# Mutating a minibinder against Csm2

The target is the type III-A CRISPR-associated protein Csm2.

Target sequence: MSAKKENKQQGEKKCDRNKFYKEMRDLSLKPTDSAYPDFLLVQTEDFVKDWLNRMTKTQMRNVFELIKDCNSLQDVNMTKPKLIYTAGRLSGEAKNFLLALSKLVTNVENEEDMGALKKFIETVLAYHKYYALN

Starting binder sequence: SPTAGLSPEEAEAYLAEQRAIDALLVKDLKEQHKYYERLLARAEAAGDEELARKVRRKLEESKVVRAMLRAGEPVPEALMKSLLGSV

Here is the predicted structure of the unmutated complex.
């Protein structure tokens, strides 16, 4: 091992899930936050690549459709039990992601938040289409 | 079989996790049940019998689904979709 702390050790390690879920909670509905572009474009990509690649494309599309069809705050509130139910039918990190998403939807308070939620899940879907193993 | 190919320890952990998720769902469905109780009261006060009828169905489905989840019984997909669908 070289004397310098090398990016190769960091580049060989998987995305830190606990850090990602904290950022998801704190930033995904905050598009004006200075940390948001890095979260949405870099951290989300790394998380999907490392942790959601075994979630099937059908499973991810089903999650996307639960959220894209929300048109009111009542619709968003009703997605929470749908996400929890769906999580019970998944395995691995996809299950944890849906449980985290079920908590995130409770933070949606207005139309701007709902738009941000939809943008976040669209971004996850886009990275998932690229990284999904099946 | 969701536990096929798992060690006894893995199967126990999987089933424990599934029970925990069902408990979360029951807790959330209890809150949705309270929402529907308030909605029923409003519908009845307004004389909106169509809405009242739809909400009474949701309340009944909520009771059945929560009982099945507590018992560890599989909930028929159509029943879950009916409960979770729009009024």
């Amino acid at each position: 091992m070289s004397a310098k702390k090398e990016n190769k050790q960091q580049g060989e390690k998987k995305c830190d899930r606990n850090k990602f879920y904290k950022e998801m909670r704190d930033l995904s509905l905050k598009p004006t936050d200075s940390a948001y572009p890095d979260f949405l474009l870099v951290q989300t990509e790394d998380f999907v690549k490392d942790w959601l690649n075994r979630m099937t494309k059908t499973q991810m599309r089903n999650v996307f459709e639960l959220i894209k069809d929300c048109n009111s705050l009542q619709d968003v509130n009703m997605t929470k039990p749908k996400l929890i139910y769906t999580a019970g039918r998944l395995s691995g990190e996809a299950k944890n992601f849906l449980l985290a998403l079920s908590k995130l939807v409770t933070n949606v308070e207005n139309e701007e938040d709902m738009g941000a939620l939809k943008k976040f899940i669209e971004t996850v879907l886009a990275y998932h289409k690229y990284y999904a193993l099946n | 079989s969701p536990t096929a190919g798992l060690s006894p320890e893995e199967a126990e952990a999987y089933l424990a996790e599934q029970r925990a998720i069902d408990a979360l769902l029951v807790k959330d469905l209890k809150e949705q049940h309270k929402y529907y109780e308030r909605l029923l009261a409003r519908a009845e006060a307004a004389g909106d019998e169509e809405l009242a009828r739809k909400v009474r169905r949701k309340l009944e489905e909520s009771k059945v689904v929560r009982a099945m989840l507590r018992a560890g019984e599989p909930v028929p997909e159509a029943l879950m979709k009916s409960l979770l669908g729009s009024v």

Every structure and effect described here is computed, and none rests on a binding measurement.

## 1. Q18M and M68K

Set against the parent, the Q18M/M68K mutant is predicted to bind less well. The binder's Gln18, on helix 1, hydrogen-bonds to the target's Lys95 and to the backbone of its Gly88, whereas methionine only grazes them. Binder position 68, on helix 2, makes no lasting contact, and the binder's Asp28 slips off target Ile84. The lost hydrogen bonds are the likeliest cause, though the mutations are not separated.

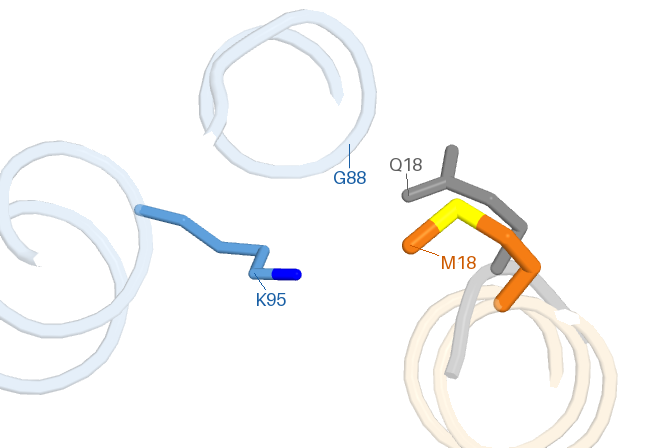
Q18M beside target Gly88 and Lys95, with the old side chain gray, the new one orange and target residues blue. Here and below, any dashes link polar atoms that lie close in one sampled model; some don't hold up in repeat predictions, and the text doesn't count them.

## 2. E60R

With E60R adopted, the binder is expected to hold Csm2 more loosely. Neither residue at this helix 2 position engages the target. The binder's Asp28 again leaves target Ile84, but the contacts offer no clear explanation.

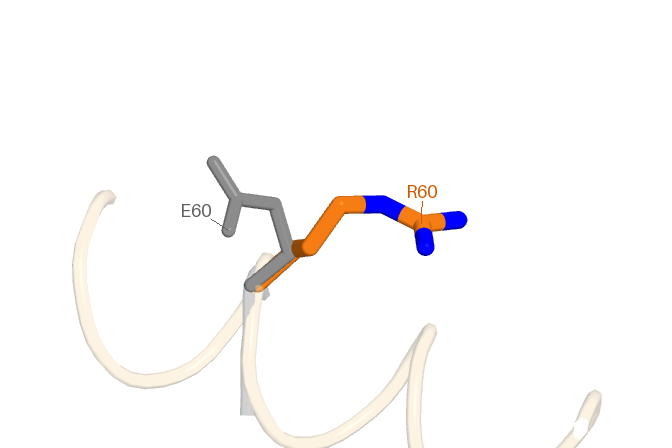
E60R, with no target residue near enough to draw.

## 3. Q18M and K34R

Once Q18M and K34R are introduced, the modelled interaction weakens. Binder position 34, on helix 1, stays out of the interface. Met18 now rests against target Gly88, but apparently that does not repay the glutamine's hydrogen bonds.

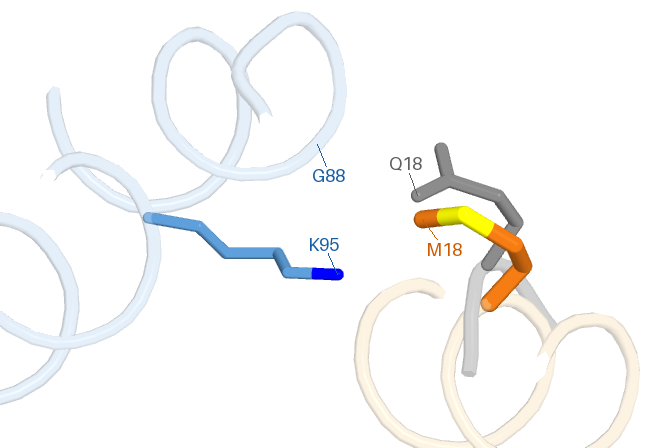
Q18M near target Gly88 and Lys95.

## 4. E12A and Q18M

The change is E12A with Q18M, and the predicted hold is looser. Binder position 12 has no steady contact either way. Met18 again trades hydrogen bonds for packing on target Gly88, and the binder's Ile21 loses target Leu99. Q18M has now fared worse with three different partners, which points to the methionine.

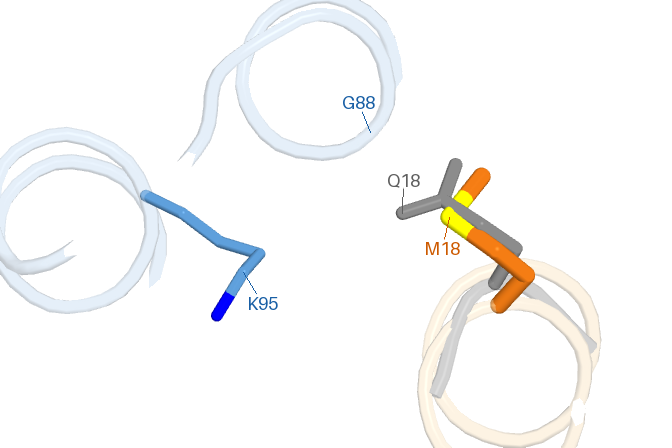
Q18M with target Gly88 and Lys95.

## 5. E17R and I21V

In the E17R/I21V mutant, computed binding is roughly preserved, and the parent stays. On helix 1, the binder's Glu17 forms a salt bridge with target Lys95; arginine instead hydrogen-bonds to target Asn96. The binder's Ile21 sits against target Gly88, Lys95 and Leu99, while the shorter valine only skims Ile84, Gly88 and Leu99. Perhaps the new bond offsets the losses, or perhaps they cost little.

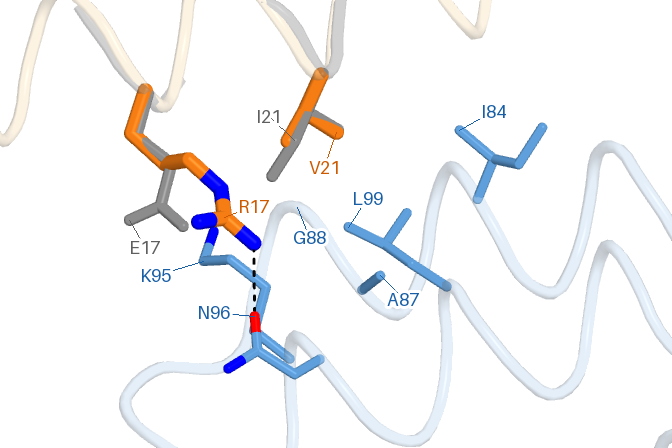
I21V and E17R among target Ile84, Ala87, Gly88, Lys95, Asn96 and Leu99.

## 6. I21F

What I21F does to predicted binding is weaken it sharply. The complex no longer settles into a credible arrangement, so there are no new contacts to read. The binder's isoleucine lies against the target helix at Gly88, and I suspect that space tolerates a smaller side chain but not a rigid ring.

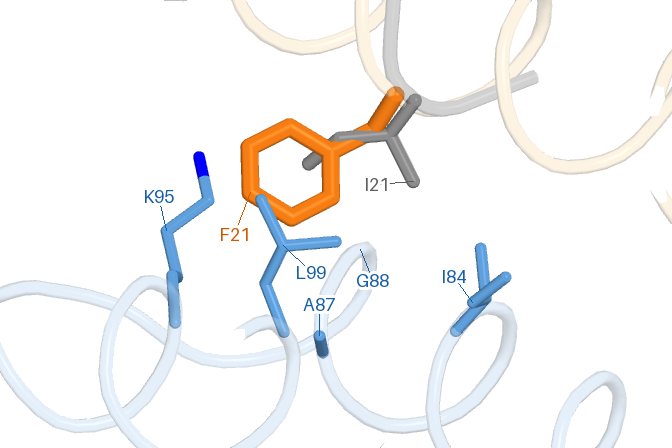
I21F with target Ile84, Ala87, Gly88, Lys95 and Leu99.

## 7. L29W and M80F

Compared with the parent, L29W/M80F comes out far inferior in predicted binding. In the parent, Leu29 on helix 1 brushes target Pro81, and Met80 on helix 3 leans on target Tyr85. The mutant cannot be placed reliably on Csm2. Either aromatic could be crowding this patch.

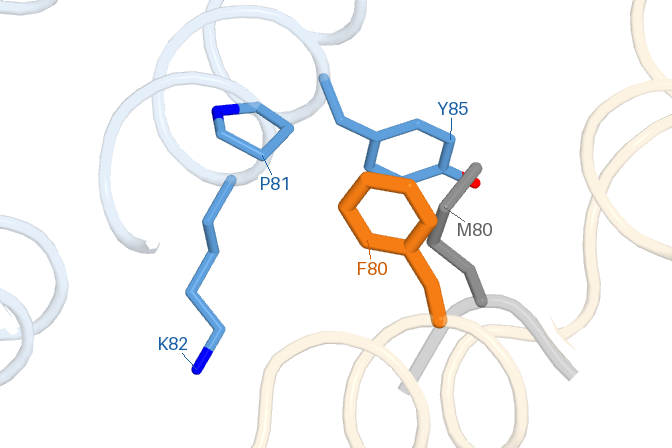
M80F beside target Pro81, Lys82 and Tyr85.

## 8. Q18L

With Q18L in place, the binder is predicted to bind much more loosely. Leucine touches target Gly88 but cannot hydrogen-bond to it or to Lys95, and a new salt bridge from binder Asp22 to target Arg89 does not compensate. This single mutation isolates position 18 and suggests that hydrophobic contact is a poor substitute for a hydrogen-bond donor there.

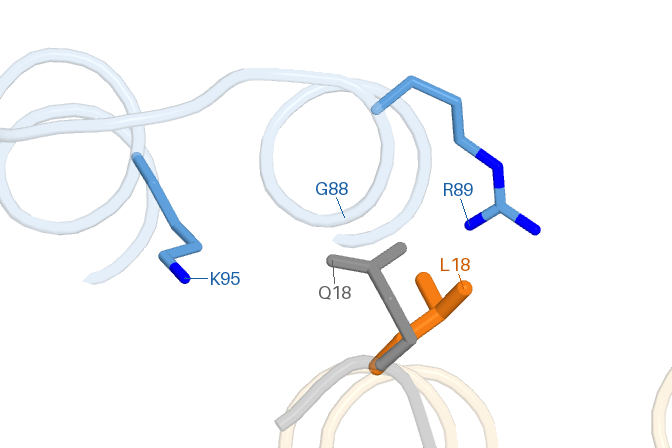
Q18L with target Gly88, Arg89 and Lys95.

## 9. Q18R and D28Q

On introducing Q18R and D28Q, the computed interaction strengthens, and this mutant becomes the parent. The binder's Arg18 keeps the hydrogen bond to the target's Gly88 backbone while giving up Lys95. On helix 1, Gln28 lies against target Lys80, Pro81 and Ile84 as aspartate did, without the salt bridge to Lys80. The binder's Ile21 also loses target Leu99.

Neither mutation can take sole credit, and the contacts do not account for the gain. They do suggest that the Gly88 backbone is the more important partner for position 18.

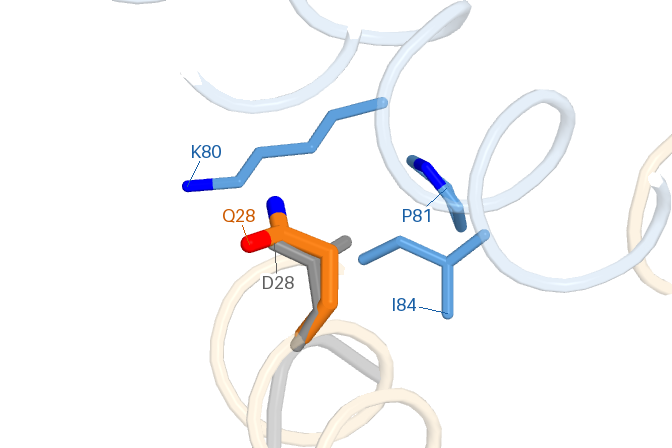
D28Q against target Lys80, Pro81 and Ile84.

## 10. Y35F and L84F

Here the change is Y35F plus L84F, and the expected hold is far looser. In this parent, Tyr35 on helix 1 contacts target Gln74 and Met78; without the hydroxyl, only Gln74 remains. On helix 3, the binder's Phe84 meets the same target residues as leucine: Pro81, Lys82 and Tyr85. The lost contact or the added bulk could be responsible.

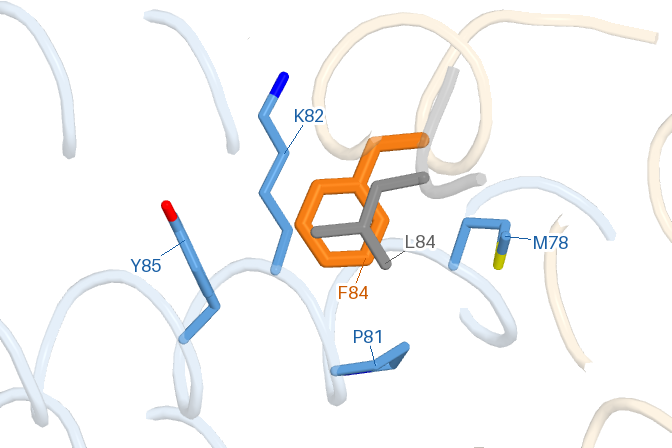
L84F near target Met78, Pro81, Lys82 and Tyr85.

## 11. R18N, I21F and L25M

In the R18N/I21F/L25M mutant, predicted binding is greatly diminished, and no trustworthy binding mode emerges. The mutations replace the binder's donor to target Gly88, the neighbouring isoleucine, and the helix 1 leucine that covers target Pro81, Ile84 and Tyr85. I21F was similarly disruptive alone, so we learn little about Asn18 or Met25.

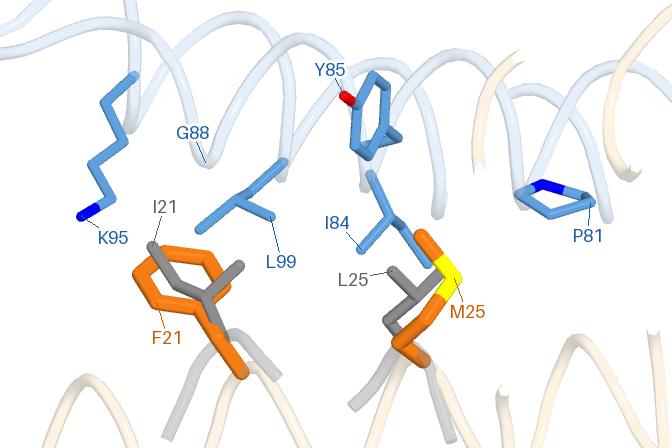
L25M and I21F facing target Pro81, Ile84, Tyr85, Gly88, Lys95 and Leu99.

## 12. R66M, G85A and S86D

What R66M, G85A and S86D together do to modelled binding is strengthen it, and all three are carried forward. Binder positions 66, on helix 2, and 85, in the terminal loop, make no persistent contact before or after. Asp86, however, forms a salt bridge with target Lys82, where serine had no steady partner. That charge pair is the plausible source of the gain, although it is not tested alone.

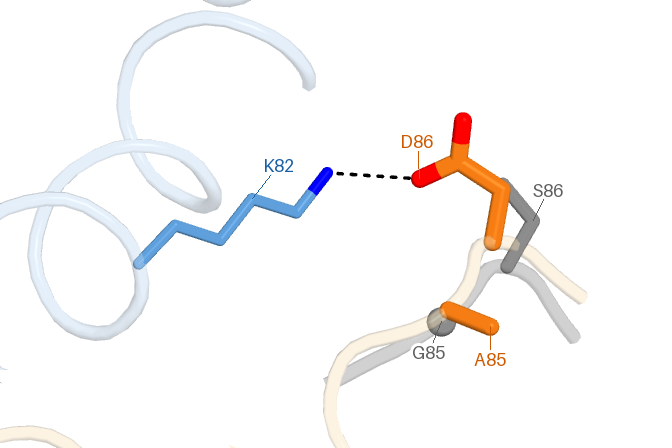
S86D and G85A near target Lys82.

## 13. Q28A

Set against its parent, the Q28A mutant has superior predicted binding and replaces it. The binder's alanine still touches target Lys80 and Pro81 but no longer reaches Ile84, so added contact is not the reason. Alanine favors helix and avoids confining a flexible polar side chain, either of which might help.

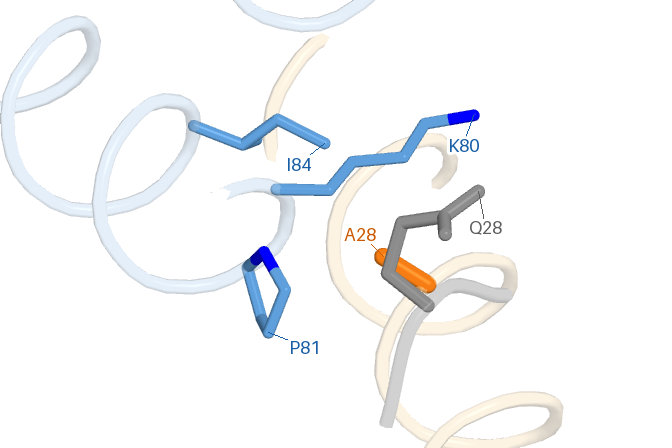
Q28A with target Lys80, Pro81 and Ile84.

## 14. A16E and E77D

With A16E and E77D, the binder is expected to bind about as before, so neither is kept. Binder position 16 stays clear of the target. On helix 3, Glu77 forms a salt bridge with target Arg89; the shorter aspartate retains it and adds a hydrogen bond to target Tyr85, with no evident net benefit.

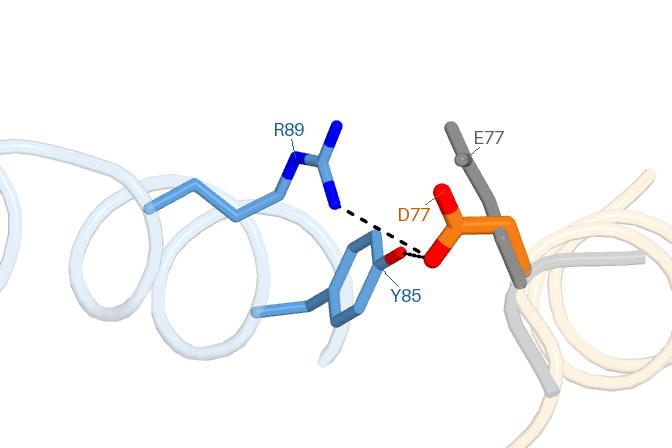
E77D beside target Tyr85 and Arg89.

## 15. E77K

Once E77K is introduced, the predicted interaction persists essentially unaltered, and the parent stands. The binder loses its salt bridge and puts a positive charge near target Arg89, which would normally be unfavorable. I infer that this pairing contributes little, perhaps because water screens it.

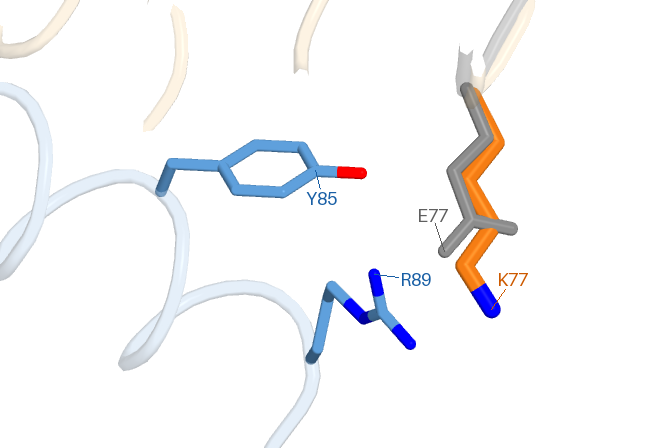
E77K beside target Tyr85 and Arg89.

## 16. R18F and L29Q

The change is R18F with L29Q, and the computed hold is much looser. The binder's Arg18 both hydrogen-bonds to and lies against target Gly88, whereas phenylalanine keeps no stable contact. Binder Gln29 grazes target Pro81 just as leucine did. Position 18 is the likelier cause, in keeping with Q18L.

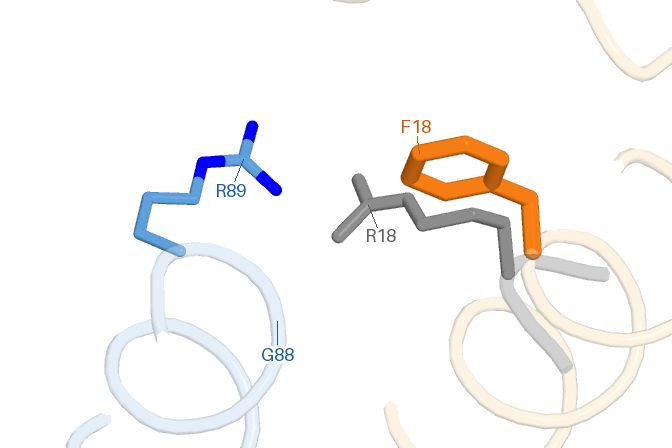
R18F near target Gly88 and Arg89.

## What Csm2 wants from a binder

The best design is the mutant from step 13. It carries Q18R, D28A, R66M, G85A and S86D relative to the start, and is predicted to bind far better, with a confidently modelled interface.

Final binder sequence: SPTAGLSPEEAEAYLAERRAIDALLVKALKEQHKYYERLLARAEAAGDEELARKVRRKLEESKVVMAMLRAGEPVPEALMKSLLADV

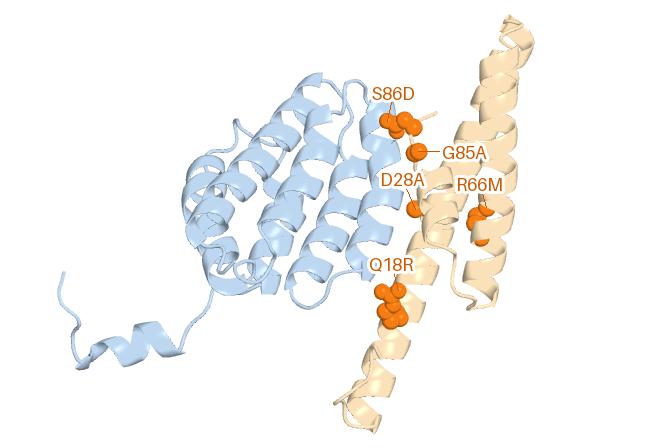
The final complex, with the target pale blue, the binder pale orange and side chains that differ from the start as orange spheres.

The predictions favor a long hydrogen-bond donor, arginine or glutamine, at binder position 18 to reach the target's Gly88 backbone. They favor a modest aliphatic side chain at binder position 21, alanine at 28 against target Lys80 and Pro81, and probably an acid at 86 for target Lys82.

The binder's Leu24, Leu25, Met80 and Leu84 together cover the target patch of Pro81, Ile84 and Tyr85, while its Gln32, Tyr35 and Tyr36 gather on target Met78. These remain throughout, though none is varied alone. The salt bridges from binder Glu17 to target Lys95 and from binder Glu77 to target Arg89 appear negotiable.

The predictions disfavor hydrophobic residues at binder position 18 and phenylalanine at 21. Added aromatic bulk at binder positions 29, 80 and 84 and loss of the Tyr35 hydroxyl also warrant caution, though that evidence comes only from paired mutations.